Target, the FlgN protein from Opitutae: METPVQTAQRLLTALEELVGQETLLVRTMDFVEAVAVRERAAPLVEKLCALAAVPAVASLRPRVDLLLERSGQNHHFLDAQLARLQGELARVNEARGRLRRVAPAYGQPAPVTQSRLNTAA

Starting binder, a 70-residue minibinder: MIDLRAEFERIRRESRGPEEYERAMRRLLERLEREMASSGGSPLERPISYLMLVMVLGELVRIRLARFQA

In silico complex, binder last:
């Protein structure tokens, strides 16, 4: 039979693995799978927090703090990528606006997926 | 999706406690999910939408983990 501390340790180990998976997925721009990882983490966090009232579980706080720090690092990376992608979108939309005003007959928005997008990452 | 990023930053800046922050982030999550379900988006907009989803879900996870520290 598992004690509350053993249950909390198992949950925290699983969360540490999920945050590690998230880090890899975020760095490789696999946001669909990163969403799935974060959805899997949510119920584990709820279960871990329900055990936080157990005094012996408080000993896990340093690992929870480290997990929060790693999660924060992933968040900062995502925020930087969001700003970059939104800037690229704005530049593409400005270029398409200019083409529509100057040469409507040539307004094909085909080049958005070309090599420039690949190198901007 | 720019409106959603601005709302995300407003929530971070203006929320007056963890309960208000969590509630606002859940409302933002619901808006994001509705917009993604109803829109195909351009090739560049779709990655932005998923990235925003990862960020909002992450904030909900972090809010809950912070309760462990309190």
């Amino acid at each position: 039979m598992e004690t509350p501390v053993q249950t909390a340790q198992r949950l925290l180990t699983a969360l540490e693995e999920l945050v590690g998976q998230e880090t890899l997925l975020v760095r490789t721009m696999d946001f669909v799978e990163a969403v799935a990882v974060r959805e899997r983490a949510a119920p584990l966090v709820e279960k871990l927090c329900a055990l936080a009232a157990v005094p012996a579980v408080a000993s896990l706080r340093p690992r929870v703090d480290l997990l929060l720090e790693r999660s924060g690092q992933n968040h900062h990376f995502l925020d930087a990528q969001l700003a970059r992608l939104q800037g690229e979108l704005a530049r593409v939309n400005e270029a398409r606006g200019r083409l529509r005003r100057v040469a409507p007959a040539y307004g094909q928005p085909a080049p958005v997926t070309q090599s420039r997008l690949n190198t901007a990452a | 999706m720019i409106d959603l990023r601005a709302e995300f930053e407003r929530i971070r800046r203006e929320s007056r406690g963890p309960e208000e922050y969590e509630r606002a982030m859940r409302r933002l999550l619901e808006r994001l999910e509705r917009e993604m379900a109803s829109s195909g988006g351009s090739p560049l907009e779709r990655p932005i939408s998923y990235l925003m989803l990862v960020m909002v879900l992450g904030e909900l996870v972090r809010i809950r983990l912070a309760r462990f520290q309190a």

The site was a long, mostly helical surface of FlgN, with the binder's third helix lying along it. At one end, binder L51 and V54 sat among target F31, V35, L78 and L82. At the other, binder L65 and F68 met a nonpolar stretch including target V45, L48, V64 and L68. The binder's first helix faced target H75, D79 and Q86. All structures here were computed, and every effect on binding was judged from those models, not measured.

The model suggested that L51->W + R64->K left affinity far lower than the parent's, with no reliable placement of the binder. L51 had nestled among target F31, L78, Q81 and L82, and R64 had formed a salt bridge with target E46. Lysine keeps that charge, so tryptophan's bulk was the likelier problem, though this pair could not prove it.

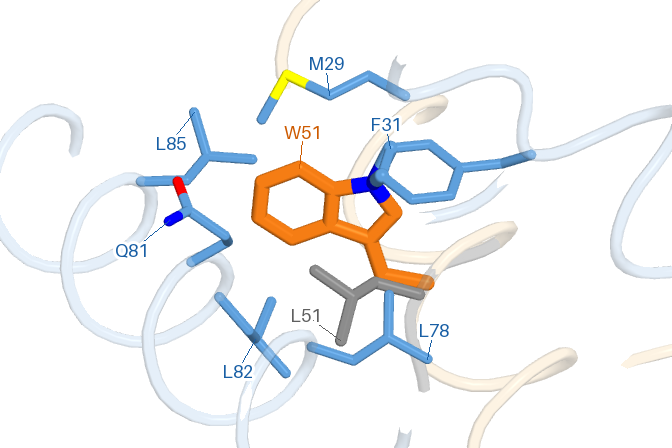
L51->W near target F31, L78, Q81 and L82, with the old side chain gray, the new one orange and target residues blue. In every panel, a dashed line is a polar contact in that particular model; the description keeps to bonds found in a majority of the models.

The E9->Y + P43->M mutant looked like neither a better nor a worse binder than the parent in the prediction. In the first helix, E9 had sat near the like-charged target D79, whereas tyrosine lay against it and made a hydrogen bond. That sensible chemistry brought no evident gain. Neither residue at binder position 43 made lasting contact.

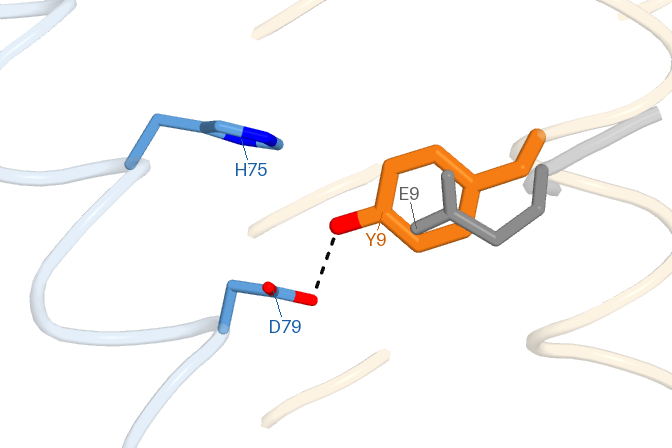
E9->Y beside target H75 and D79.

The thing to know about L44->M + L51->Q was that it weakened the predicted interaction. Methionine gave up L44's contacts with target E88 and L89. Glutamine still touched target F31 and L82, and hydrogen-bonded to the L82 backbone, but let go of L78 and Q81. The whole binder shifted, and its R5 and E45 lost contact with target Q86 and L89 respectively. Either change could have contributed.

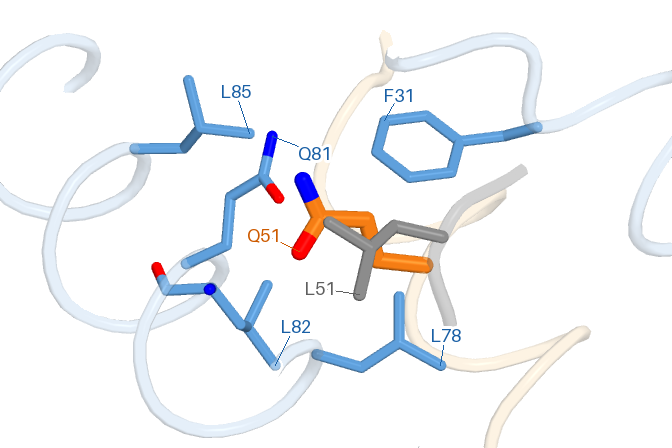
L51->Q among target F31, L78, Q81, L82 and L85.

In terms of binding, R5->V + Q69->F presumably made the binder superior, and this mutant became the parent. Valine stayed against target L82 and Q86 but gave up R5's salt bridge to target D79, which binder R12 now engaged. Near the end of the third helix, Q69 had hydrogen-bonded to target D65 and touched target L68. Phenylalanine instead settled against target L48, A52, V57 and V64, keeping the backbone hydrogen bond to target R61. An aromatic ring suits such a greasy patch, but neither change was tested alone.

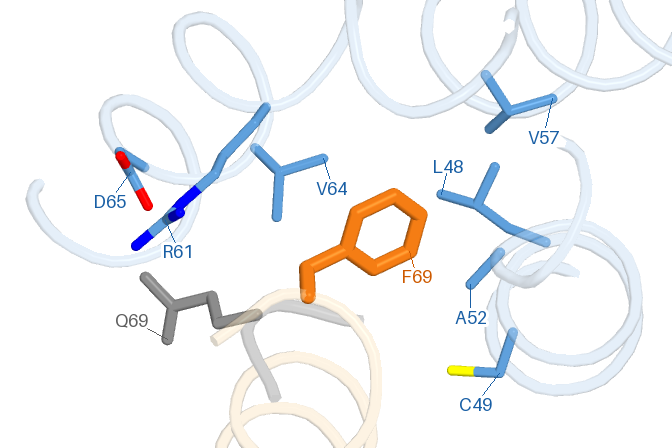
Q69->F with target L48, A52, V57, R61, V64 and D65.

With Y50->R + R64->K, binding held steady, per the model, and the parent stayed. Arginine kept Y50's contact with target V32 but lost F31. Lysine preserved the salt bridge to target E46 and also lay along target V45 and C49. That tolerance pointed further toward W51 as the cause of the earlier collapse.

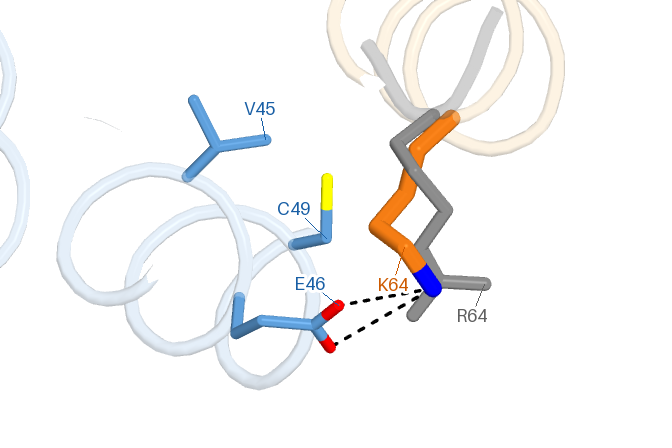
R64->K beside target V45, E46 and C49.

The model suggested that V61->W left affinity where it was. Midway between the third helix's nonpolar contact patches, valine had touched target V45, and tryptophan extended to target V19, L67 and S71 as well. Meanwhile, a salt bridge from binder R26 to target E46 disappeared. There was apparently room for a large ring, but no net reward.

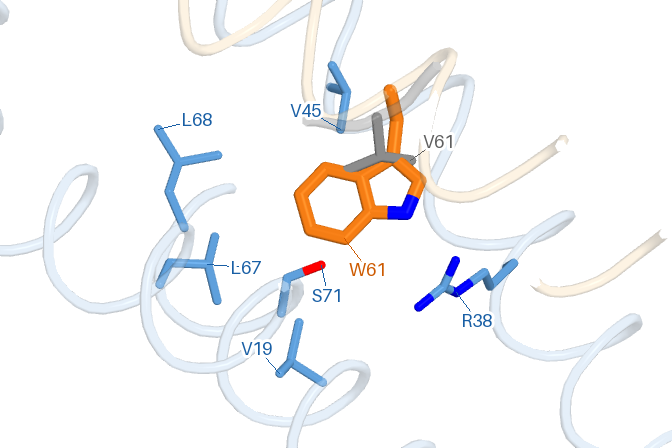
V61->W with target V19, V45, L67 and S71.

The R62->F mutant looked about equal to the parent in predicted binding. Phenylalanine kept the arginine's contact with target L68 and added target V19 and S71, while binder R26 again lost its salt bridge. As next door, covering more of the target did not help, so the parent stood.

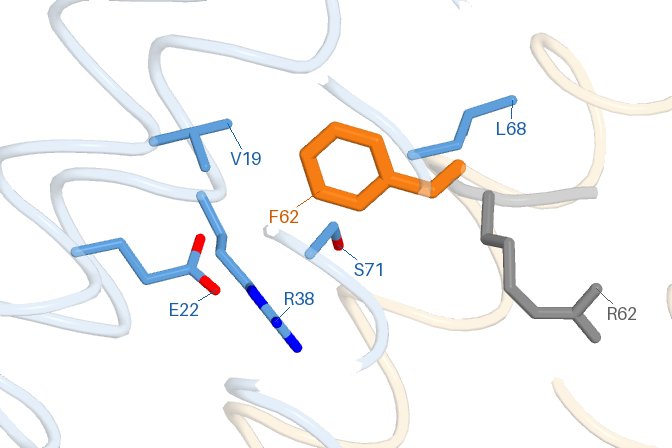
R62->F near target V19, L68 and S71.

L65->M + A66->V left the computed interaction essentially alone. Methionine retained the leucine's contacts with target V45, V64 and L68 and also reached target L48, as one might expect of a flexible nonpolar replacement. A66 had only grazed target L68, and valine made no consistent contact.

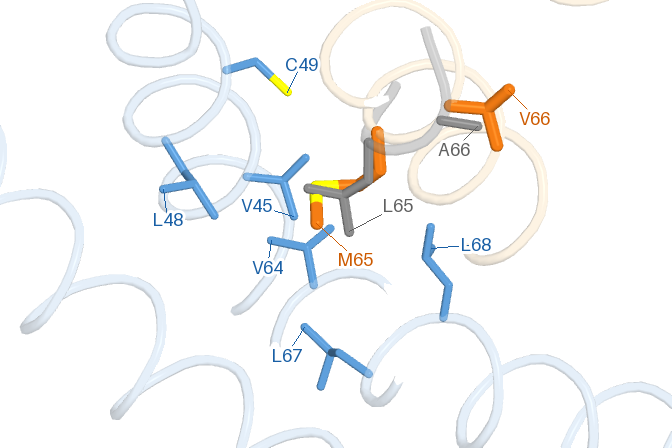
L65->M + A66->V with target V45, L48, V64 and L68.

Y50->R on its own presumably left the binder on par with the parent. Again arginine touched target V32 and released F31, with some contacts reshuffled farther along the helix. The tyrosine's ring therefore seemed dispensable, but the change was not kept.

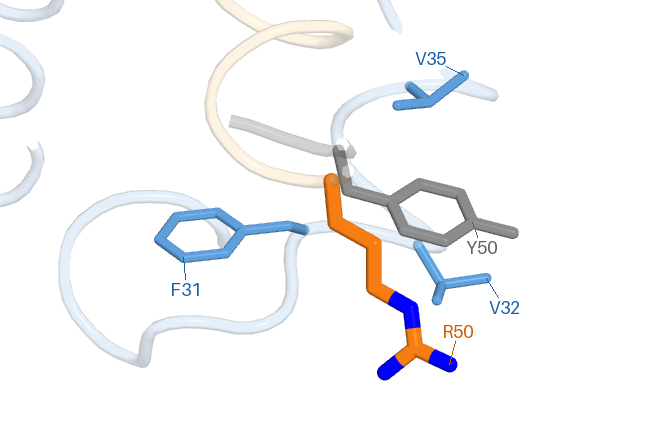
Y50->R beside target F31, V32 and V35.

With R62->K + L65->E, binding dropped sharply, per the model, and no dependable complex emerged. Both original residues had rested on target L68, and L65 had also met target V45 and V64. Position 62 had tolerated phenylalanine and position 65 methionine, so my suspicion fell on placing a carboxylate in that nonpolar patch, where shedding water is costly. The glutamate was never tested separately.

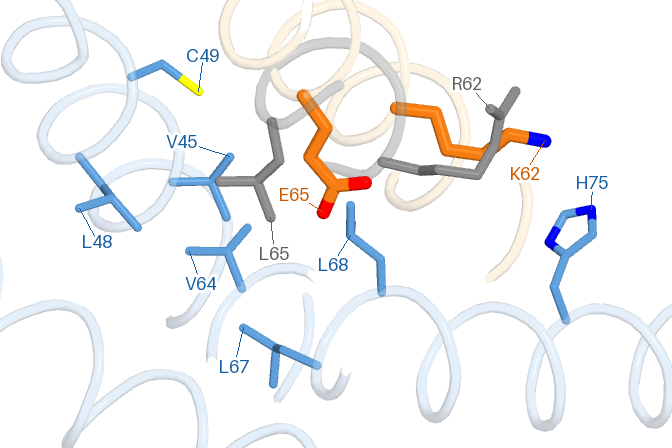
R62->K + L65->E with target V45, L48, V64 and L68.

The model suggested that R12->Q left affinity higher than before, and it was carried forward. This first-helix change exchanged a salt bridge with target D79 for a hydrogen bond to target H75. Elsewhere, binder V61, L65 and F68 picked up target A42, L67 and V57 respectively, while other contacts lapsed. The shorter, neutral side chain may have let the binder seat better, but the contacts did not clearly explain the gain.

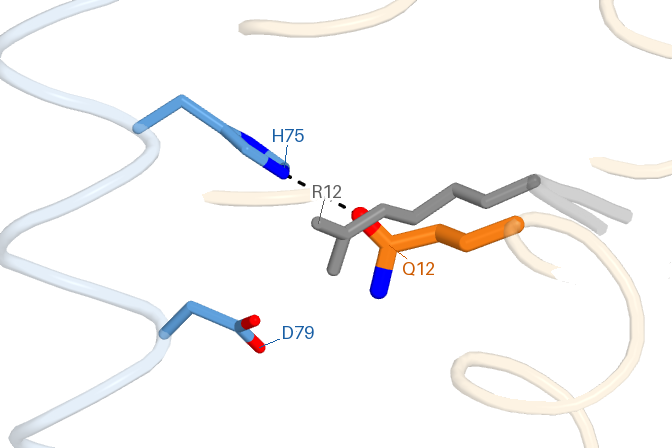
R12->Q beside target H75 and D79.

The V54->K + E59->Q mutant looked like a worse binder than the parent in the prediction. V54 had fitted against target F31, A34, V35 and R38. Lysine reached target L78 and formed a salt bridge with target E22, but lost F31 and brought its positive charge close to R38. Glutamine preserved E59's contact and hydrogen bond with target H75, making lysine the more plausible cause. Binder F68 and F69 also lost some contacts at the far end.

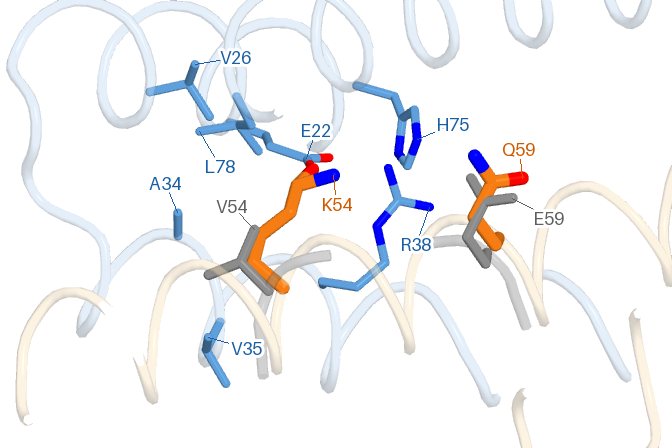
V54->K + E59->Q with target E22, A34, V35, R38, H75 and L78.

The thing to know about P47->Q was that it strengthened the predicted interaction, giving a new parent. Early in the third helix, proline had merely brushed target F31. Glutamine lay against both F31 and target L85, and binder I2 gained contact with target L89. The longer side chain probably covered the edge of this nonpolar patch, and replacing proline may also have favored the helix.

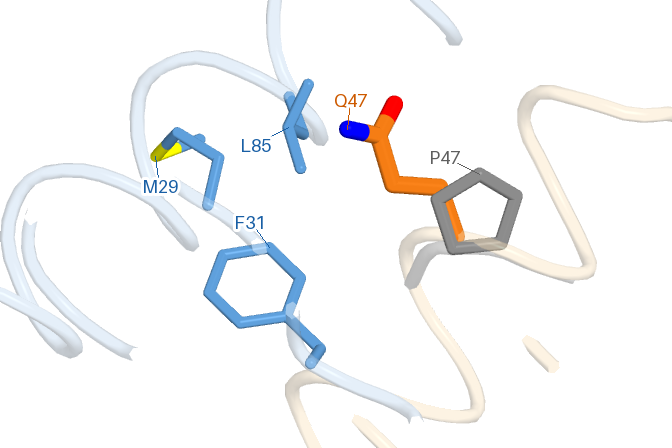
P47->Q near target M29, F31 and L85.

In terms of binding, L51->Q alone presumably made the binder inferior to the parent. Glutamine kept target F31 and L78, hydrogen-bonding to the L78 backbone, but lost Q81 and L82. Binder F68 and F69 again gave up some distant contacts. The hydrogen bond apparently could not compensate for putting a polar amide in a greasy pocket. Together with the tryptophan mutant, this suggested that both size and nonpolar character mattered here.

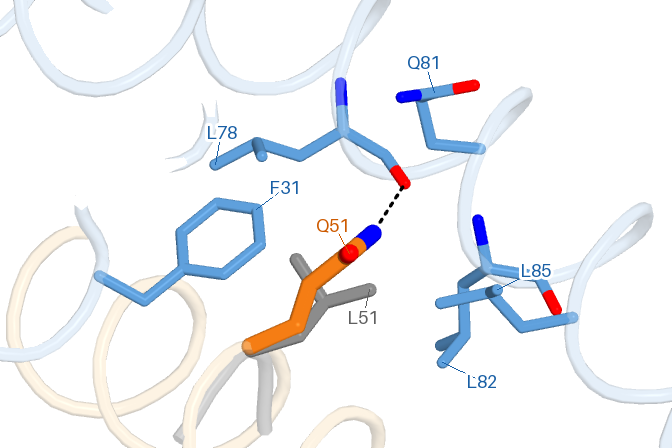
L51->Q with target F31, L78, Q81 and L82.

With E9->R + V61->A, binding rose, per the model, and both changes were kept. E9 had by now only skimmed target Q86, whereas arginine formed a salt bridge with target D79, the partner released by R12->Q. Alanine lost the valine's contact with target A42 and hardly reached R38 or V45. Binder V54 moved from target R38 to L78, and binder F69 regained target L48. The charge pairing was an attractive explanation, but the smaller residue could also have eased the fit.

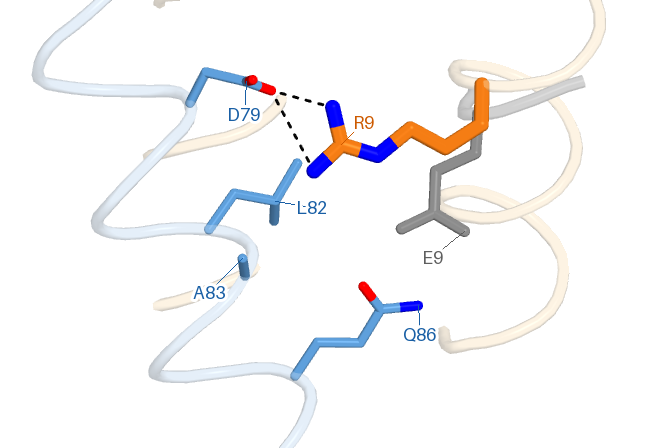
E9->R with target D79, L82, A83 and Q86.

The model suggested that E33->S + A66->R left affinity unchanged, so the parent remained. Binder position 33, in the second helix, had no persistent contact either way. Arginine at 66 just grazed target L68, which the alanine had not reliably reached. Both positions seemed too peripheral to matter much.

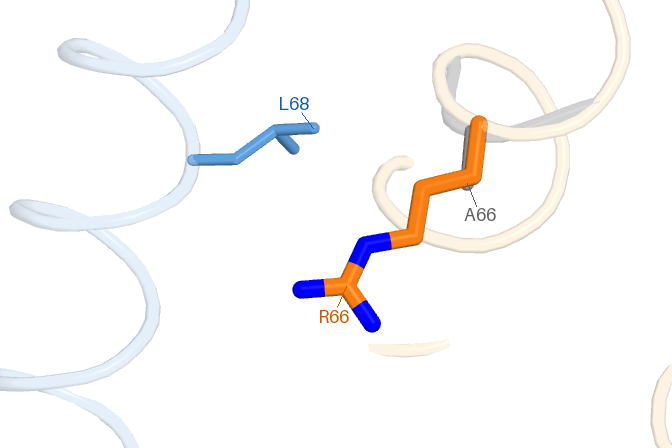
A66->R beside target L68.

The best design overall carried R5->V + E9->R + R12->Q + P47->Q + V61->A + Q69->F. It had a confidently modelled interface and was predicted to bind far better than the starting binder.

Final sequence: MIDLVAEFRRIQRESRGPEEYERAMRRLLERLEREMASSGGSPLERQISYLMLVMVLGELARIRLARFFA

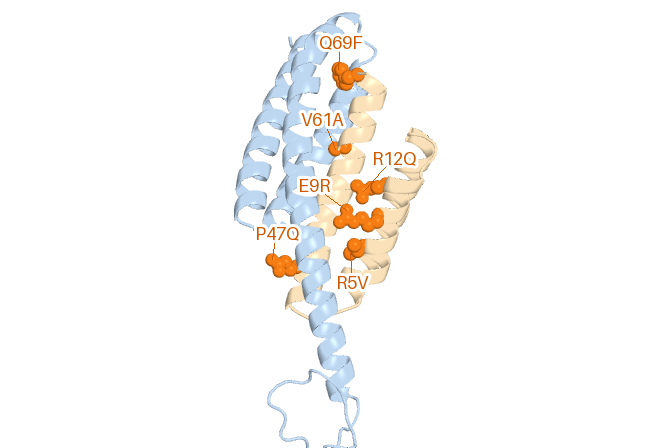
The final complex, with the target pale blue, the binder pale orange and side chains that differ from the start as orange spheres.

Overall, the predictions favored a long helix with nonpolar anchors at both ends. One end used binder L51 against target F31, L78 and L82, supported by small V54 against target A34 and V35, and by Q47 at the edge. The other used leucine or methionine at binder 65 against target V45 and L68, with F69 against target L48, A52, V57 and V64. The favored polar arrangement had neutral glutamine at binder 12, arginine at 9 facing target D79, a hydrogen-bonding residue at 59 facing target H75, and a positive charge at 64 facing target E46. Support for V5, R9, A61 and F69 came only from paired changes.

The predictions argued against glutamine at binder 51 and, less directly, against tryptophan there, lysine at 54 and glutamate at 65. Aromatic rings at binder 61 or 62 added contact without improving predicted binding.